A tryptophan, perched at the end of a loop just before an arginine, marks this site on the selenoprotein B subunit of glycine/betaine/sarcosine/D-proline reductase. The binder is a nanobody, numbered sequentially rather than by an antibody scheme. All structures and binding effects here come from computer prediction, not laboratory measurement.

The target sequence is MERDRYLEQWAAWLPAALVWLAQDPPNYRDSEGTIPKPARPVLGIQRVDGPLRVALLSSSAAYDTATQPAYNEHCVIGDSSWRVFPYDLPDERIDFAHEHFDRAPARRDPELVLPRRALRATGVETTAHAISWSGYSMDWPGLLHQTIPQMVAQVKADNANAALLVPV

The starting nanobody is QVQLQESGGGLVEAGGSLRLSCLGSGLDFELYNMGWFRQAPGKEREFVASIYAVSGTTNYADSVKGRFTISRDNAKNTVYLQMSSLKPEDTAVYYCAGNRYGAYDVWGQGTQVTVSS

Backbone model:
Amino acid sequence: MERDRYLEQWAAWLPAALVWLAQDPPNYRDSEGTIPKPARPVLGIQRVDGPLRVALLSSSAAYDTATQPAYNEHCVIGDSSWRVFPYDLPDERIDFAHEHFDRAPARRDPELVLPRRALRATGVETTAHAISWSGYSMDWPGLLHQTIPQMVAQVKADNANAALLVPV
Amino acid sequence: QVQLQESGGGLVEAGGSLRLSCLGSGLDFELYNMGWFRQAPGKEREFVASIYAVSGTTNYADSVKGRFTISRDNAKNTVYLQMSSLKPEDTAVYYCAGNRYGAYDVWGQGTQVTVSS
């Protein structure tokens, strides 16, 4: 019921947004400024007492080529699995099994999609591991009931109090 | 949960052939990406071959390309490793492994392959 109302809000927003985006130049202020919002507050925003300890998660399909299988990037239903590896895993051991973006830049510089050094350079404490998932799966029950809870459990096991999610 | 059982190992002369089988039991075997690994005494476990769910994509370690073939039969819940032109350095315990949600979620107990010169 609440999700159905939210989807209805998106359906109502789209015709107006198309009018705004068809302008020259496109009207991004009104199209973005009217994006539907959840009926209740996002409960994931909480004050953190003390210094941040940030977990890094990326939908880049990153994996440790020495110890982990590549994601099933060519599967028409995607891949619902996830990986965890040491935060400081050497760049030469990281690859990306992601059919939906050009991997050549990320292979030359993994920081583009897995900004481990950039995050640490901000001065925050980082967790011992980085986390990835494939970014594409039609198995949303598996994502919701297996993959996401397992990734959350890893974030908690690493004693994070915040998370940085990098979409790819 | 899938459980894995390897079979088909044994003693074979160099240049010979063996076929390893890995029987999966449990639900959703066809959705697991499957692979073979091997471990010689005193060495780390190493990747041999993999075959992916649905896509059927296969991958091989350079040391076995052209000599080993991985295949699967989802109707029988079985993955095979056909090994040909065997060499003494192929001597190892061979493990079947698979993953669905994590990396290499499930493992068999292994089967010994010994290649005599």
């Amino acid at each position: 019921m609440e999700r159905d109302r939210y989807l209805e809000q998106w359906a109502a927003w789209l015709p107006a947004a198309l009018v705004w985006l068809a302008q020259d130049p496109p009207n991004y202020r009104d199209s973005e400024g009217t994006i539907p919002k959840p009926a209740r507050p996002v409960l994931g925003i909480q004050r953190v007492d003390g210094p941040l300890r940030v977990a890094l998660l990326s939908s880049s399909a990153a994996y440790d080529t020495a110890t982990q299988p590549a994601y099933n990037e060519h599967c028409v239903i995607g891949d619902s699995s996830w990986r965890v590896f040491p935060y400081d895993l050497p760049d030469e051991r990281i690859d990306f099994a992601h059919e939906h973006f050009d991997r050549a830049p990320a292979r030359r510089d993994p920081e583009l999609v897995l900004p481990r050094r950039a995050l640490r350079a901000t001065g925050v404490e980082t967790t011992a591991h980085a986390i990835s998932w494939s970014g594409y799966s039609m198995d949303w029950p598996g994502l919701l009931h297996q993959t996401i809870p397992q990734m959350v459990a890893q974030v908690k096991a690493d004693n994070a109090n915040a998370a940085l999610l990098v979409p790819v | 949960q899938v459980q894995l059982q390897e079979s088909g190992g044994g003693l074979v002369e160099a240049g010979g052939s063996l076929r390893l089988s890995c029987l999966g039991s449990g639900l959703d075997f066809e959705l697991y990406n499957m692979g073979w690994f091997r471990q010689a005494p005193g060495k780390e476990r190493e990747f041999v071959a993999s075959i992916y769910a649905v896509s059927g994509t296969t991958n091989y370690a350079d040391s076995v390309k052209g000599r080993f073939t991985i295949s699967r039969d989802n109707a029988k819940n079985t993955v095979y490793l056909q090994m040909s032109s065997l060499k003494p350095e192929d001597t190892a315990v061979y493990y079947c492994a698979g993953n669905r949600y994590g990396a290499y979620d499930v493992w068999g107990q292994g089967t010994q392959v010994t290649v005599s010169s």

Each candidate is built from, and compared with, the best design so far, called the parent sequence.

## A53S

What is the predicted effect of A53S on binding? Strongly negative. Binder A53, in CDR2, hydrogen-bonds through its backbone to target N72. Serine offers the same backbone, yet the candidate has no reliable placement on the target. The contacts do not explain why.

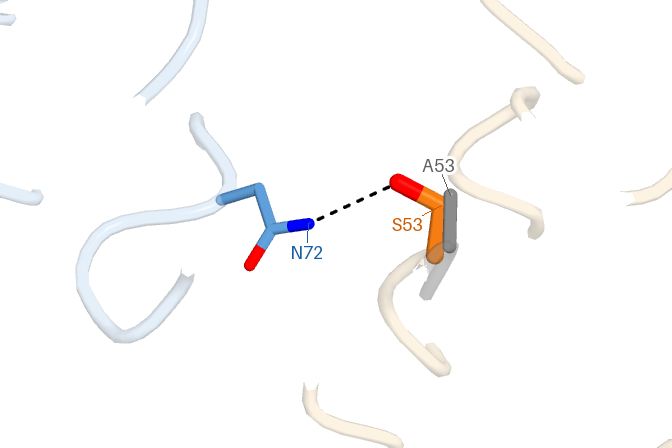
A53S beside target N72, with the old side chain gray, the new one orange and target residues blue. These views use one predicted model apiece and draw its polar contacts as dashes; only those that persist from model to model count as bonds in the text.

## N99H and Y101L

Do N99H and Y101L compromise recognition of the target? Yes, predicted recognition suffers badly. In CDR3, N99 only grazes target P69, S81 and R83, whereas Y101 rests against target S80, G142 and Q146 and pairs its backbone with W82. The candidate finds no convincing fit. Losing the tyrosine ring is a plausible cause, but the two changes cannot be separated.

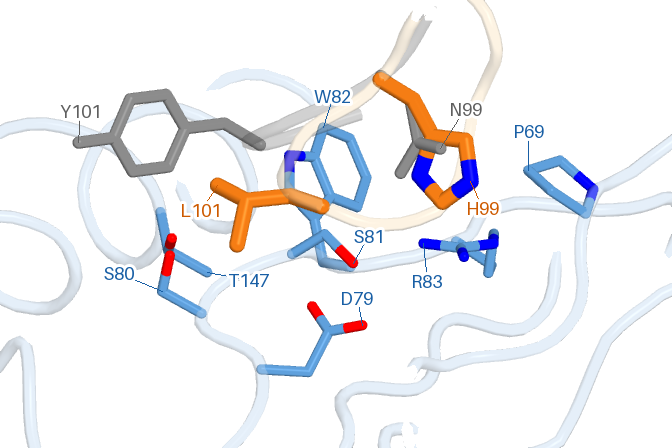
N99H and Y101L overlaid on the parent's pose, near target P69, S80, W82 and R83.

## R100Q

How would R100Q alter engagement with the target? It is expected to weaken it greatly. Binder R100, in CDR3, forms a salt bridge with target D139. Glutamine is polar but uncharged, and the model can no longer place the nanobody with confidence, suggesting that the starting interface leans on this charge pair.

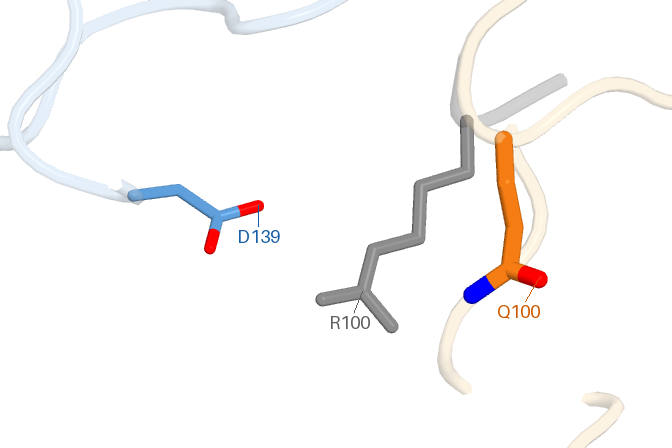
R100Q near target D139.

## N33T and S55E

Where does the candidate with N33T and S55E rank in predicted binding? Far below the parent sequence. N33, in CDR1, brushes target N72 and D79, while S55, in CDR2, hydrogen-bonds to target N72 and leans on H74. No dependable complex emerges. Glutamate may be too long for serine's role, though branching at position 33 could equally be responsible.

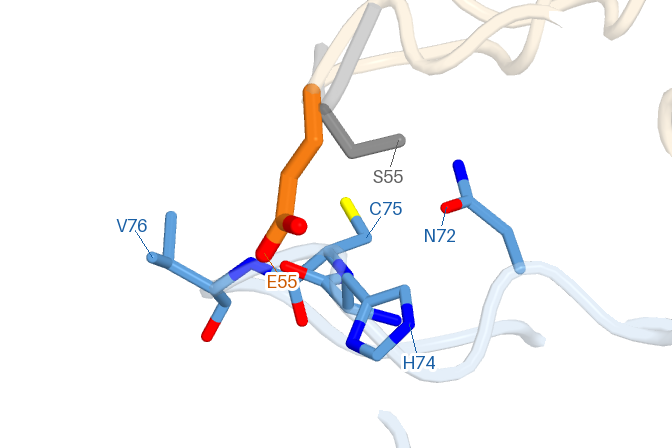
S55E overlaid on the parent's pose, near target N72, H74 and C75.

## Y52S

Is Y52S likely to improve, impair or maintain binding? It is predicted to impair it severely. Binder Y52 lies along target A70, Y71 and N72 and hydrogen-bonds to the A70 backbone. With serine, the binding mode is unresolved. The hydroxyl survives, but presumably cannot reach as far, and the ring's packing surface is gone.

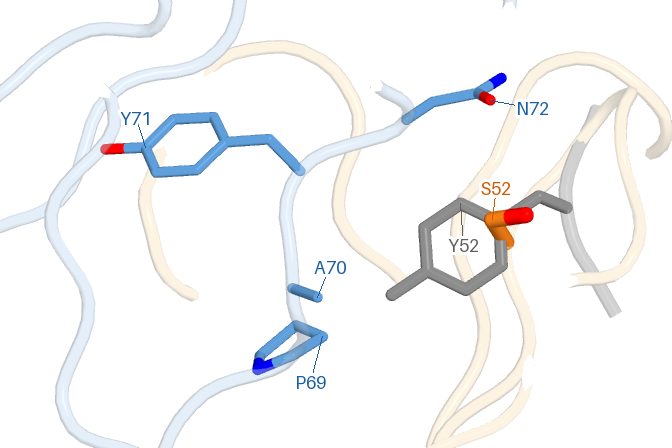
Y52S beside target P69, A70, Y71 and N72.

## N33S and G102Q

Should N33S and G102Q be kept or cut? Cut, since modelled binding is much worse. Binder N33 makes only glancing contact, as does G102, which sits in CDR3 by target S81, W82 and R83. The candidate has no credible docked structure. Glutamine might crowd the target or restrict a turn that glycine allows, but neither change is tested alone.

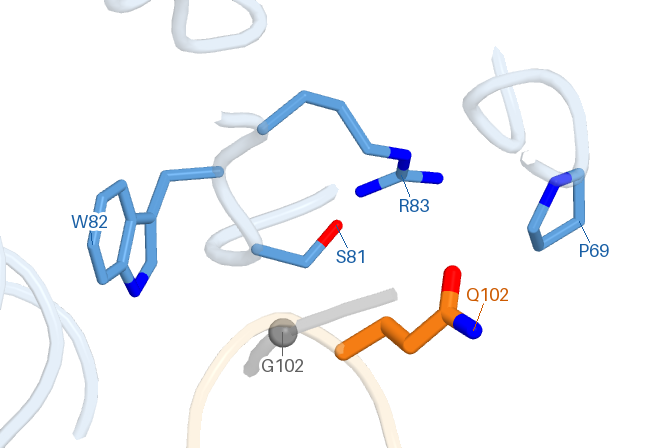
G102Q near target S81, W82 and R83.

## A103G

What does A103G do to predicted binding? The effect is sharply negative. Binder A103, in CDR3, nestles against target Q68 and P69, and the glycine candidate cannot be positioned reliably. Glycine removes a methyl group and loosens the backbone, so lost packing, extra flexibility or both may be the cause.

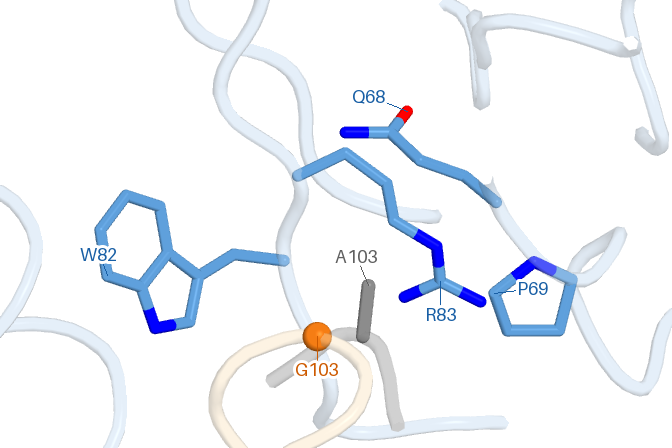
A103G near target Q68, P69 and W82.

## Y52F

Does Y52F compromise recognition? Yes, heavily, according to the prediction. Phenylalanine retains the ring that lies along target A70, Y71 and N72, yet no trustworthy complex results. Only the hydroxyl is missing, which points to the hydrogen bond with the A70 backbone. Together with Y52S, this suggests that the position needs both ring and hydroxyl.

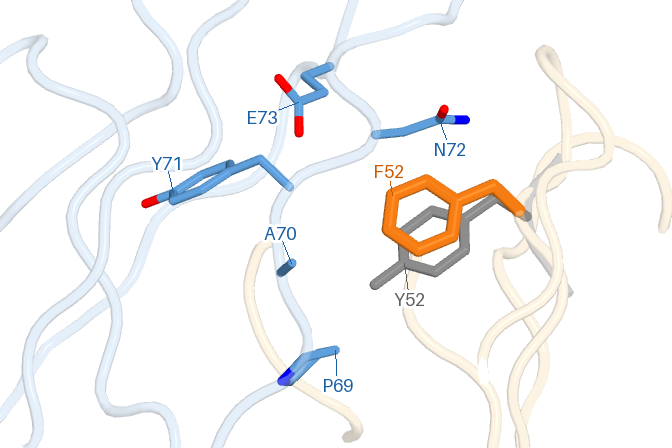
Y52F overlaid on the parent's pose, beside target A70, Y71 and N72.

## Y52N and G102Y

How would Y52N and G102Y affect engagement? They weaken it drastically in the model. Asparagine replaces the ring along the target's A70 loop, while tyrosine adds bulk where glycine skims target S81, W82 and R83. The nanobody's placement becomes uncertain. The earlier results at position 52 make Y52N suspect, leaving the effect of G102Y unknown.

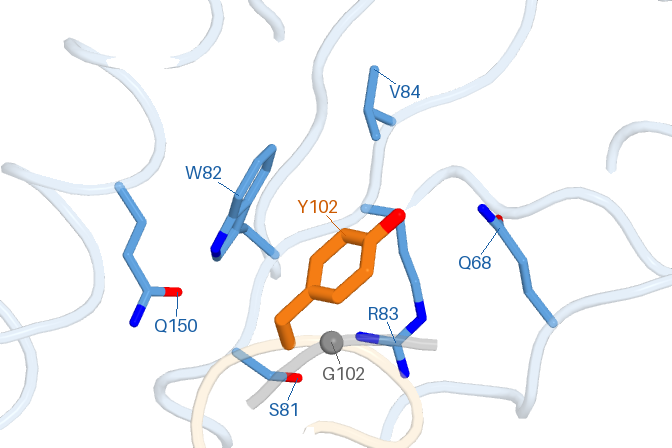
G102Y near target S81, W82, R83 and Q150.

## N99W

How does N99W rank against the parent sequence? Above it in predicted binding, so this candidate becomes the parent. Where asparagine merely grazes target P69, S81 and R83, tryptophan packs against P69. Aromatic faces suit proline rings, which probably explains part of the gain.

The wider interface shifts too. In the binder's framework, F37 now meets target P69, and E44 rests on target T67 and forms a salt bridge with R93. Meanwhile, binder Y52 stops packing against A70, and A53 loses its backbone bond to N72.

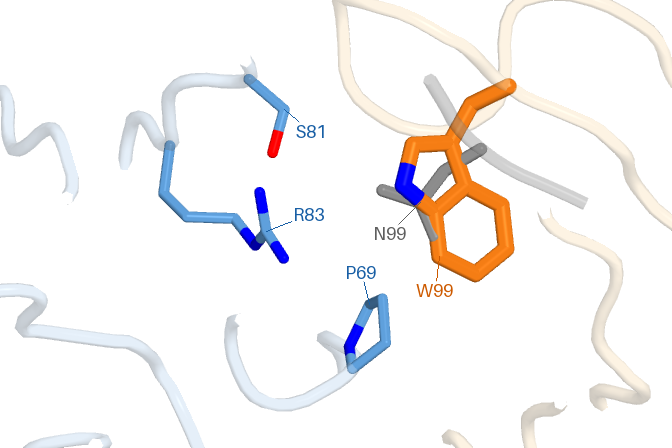
N99W near target P69, S81 and R83.

## S55D

Would S55D improve, impair or maintain binding? It is expected to improve it, and joins N99W in the parent sequence. Binder S55 at this stage hydrogen-bonds to target N72 and touches C75. Aspartate keeps the bond and gives up the C75 contact, while neighboring binder V54 gains packing against target I77. A short carboxylate may be a better partner for the N72 amide. Negative charge itself is evidently tolerated here in this parent.

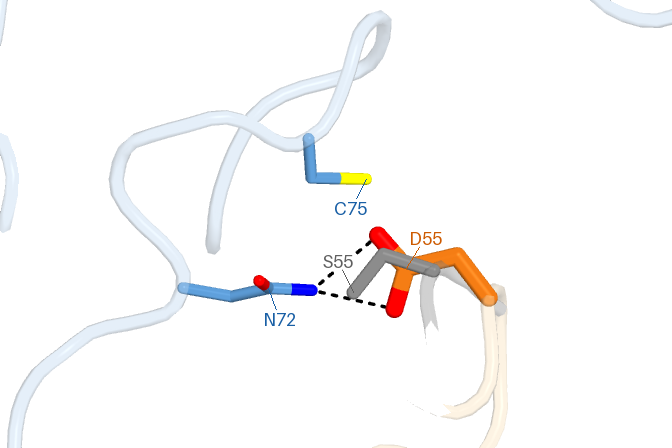
S55D near target N72 and C75.

## N59I and A103P

Are N59I and A103P worth keeping? Yes, computed binding improves, and both enter the parent sequence. Position 59, in CDR2, only brushes target A70 with either side chain. Binder A103 by now just skims target W82, whereas proline packs against it. Elsewhere, binder Y52 loses its packing on target Y71, and Y104 its bond to the T67 backbone.

Proline may help by meeting the tryptophan ring and stiffening CDR3, which would fit the poor result with glycine. Still, the credit belongs to the pair.

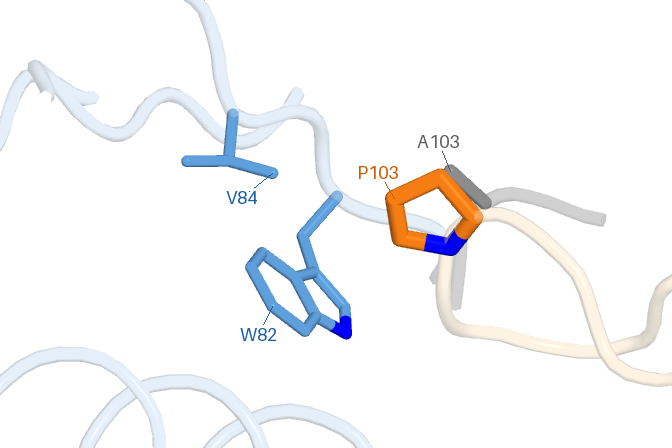
A103P near target W82 and V84.

## V54I

What is the predicted effect of V54I? About neutral, so the parent sequence keeps valine. Binder V54, in CDR2, touches target C75 and I77, while isoleucine packs only against I77. Either branched, nonpolar side chain seems adequate for this patch, and the extra carbon brings no clear benefit.

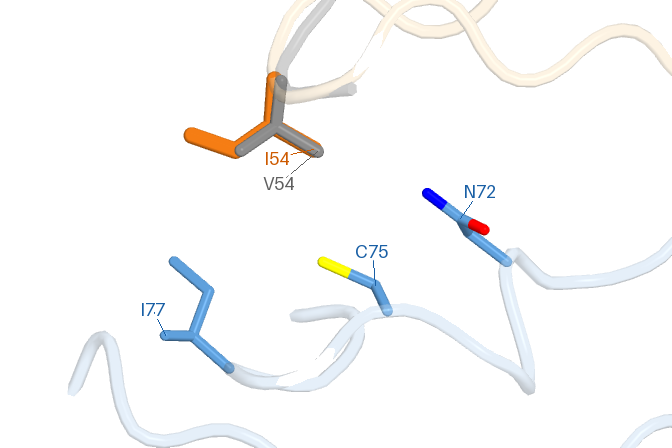
V54I near target N72, C75 and I77.

## Y101A

Does Y101A compromise recognition? Yes, the predicted loss is large, and tyrosine stays. Binder Y101 packs against target S80, G142 and Q146, and in this parent also hydrogen-bonds to D139. Alanine preserves the backbone pairing with W82 and the Q146 contact, but loses the rest. New packing by binder D55 on target C75, and I59 on A70, does not compensate. The side chain itself therefore appears to be an anchor.

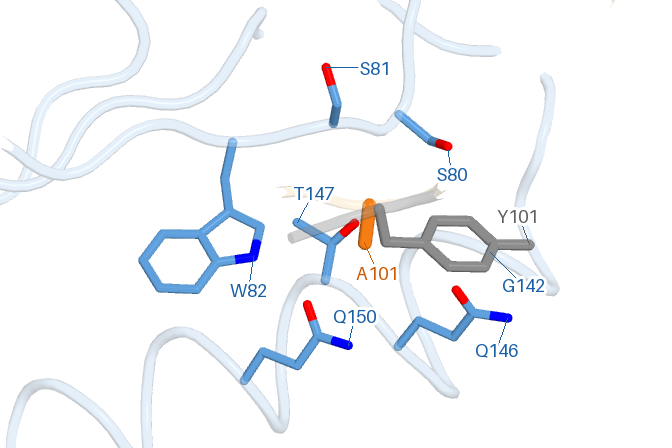
Y101A near target S80, W82, G142 and Q146.

## Y52Q and G102N

How would Y52Q and G102N change engagement? They are predicted to weaken it, and neither is kept. Binder Y52 now hydrogen-bonds to target R83 as well as the A70 backbone. Glutamine loses both bonds, retaining only its packing on N72. Binder T57 also loses contact with target N72, while I59 gains packing on A70. Position 102 keeps its backbone bond to target Q150 as asparagine, so Y52Q is the likelier cause, though it is not isolated.

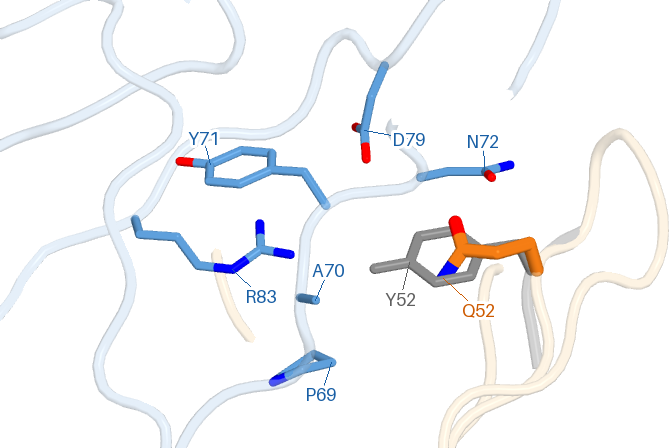
Y52Q near target A70, N72 and R83.

## The resulting design and its site

The best design carries S55D, N59I, N99W and A103P. Its predicted binding is far better than the start's, and its interface is modelled with confidence.

Its sequence is QVQLQESGGGLVEAGGSLRLSCLGSGLDFELYNMGWFRQAPGKEREFVASIYAVDGTTIYADSVKGRFTISRDNAKNTVYLQMSSLKPEDTAVYYCAGWRYGPYDVWGQGTQVTVSS

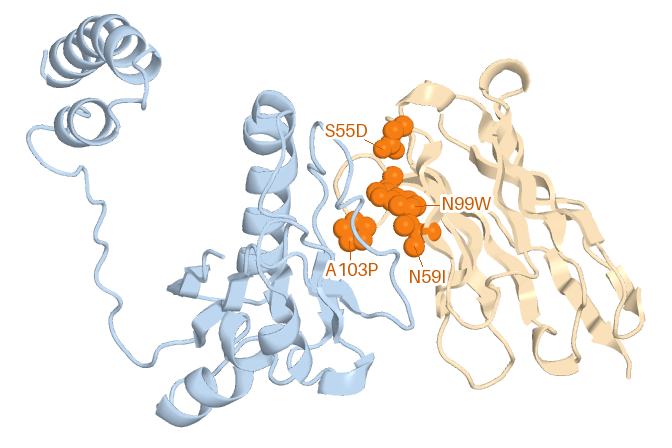
The final complex, with the target pale blue, the binder pale orange and side chains that differ from the start shown as orange spheres.

The predictions favor aromatic side chains around target P69, supplied by binder W99 and framework F37 and F47. They also favor two tyrosines: Y52 for hydrogen bonds to the target's A70 backbone and R83, and Y101 for packing against S80, G142 and Q146 while bonding to D139.

Around these anchors, the favored choices are aspartate at binder position 55 for target N72, valine or isoleucine at 54 for I77, and proline at 103 against W82, the last tested only alongside N59I. Framework E44 pairs with target R93, although it also lies near the like-charged D64.

The predictions argue against replacing either tyrosine, or putting serine at 53 or glycine at 103. Arginine at 100 is best retained, although its D139 salt bridge is seen in the starting design and not the final one. Glycine remains the cautious choice at 102, where every replacement fares worse but none is tested alone.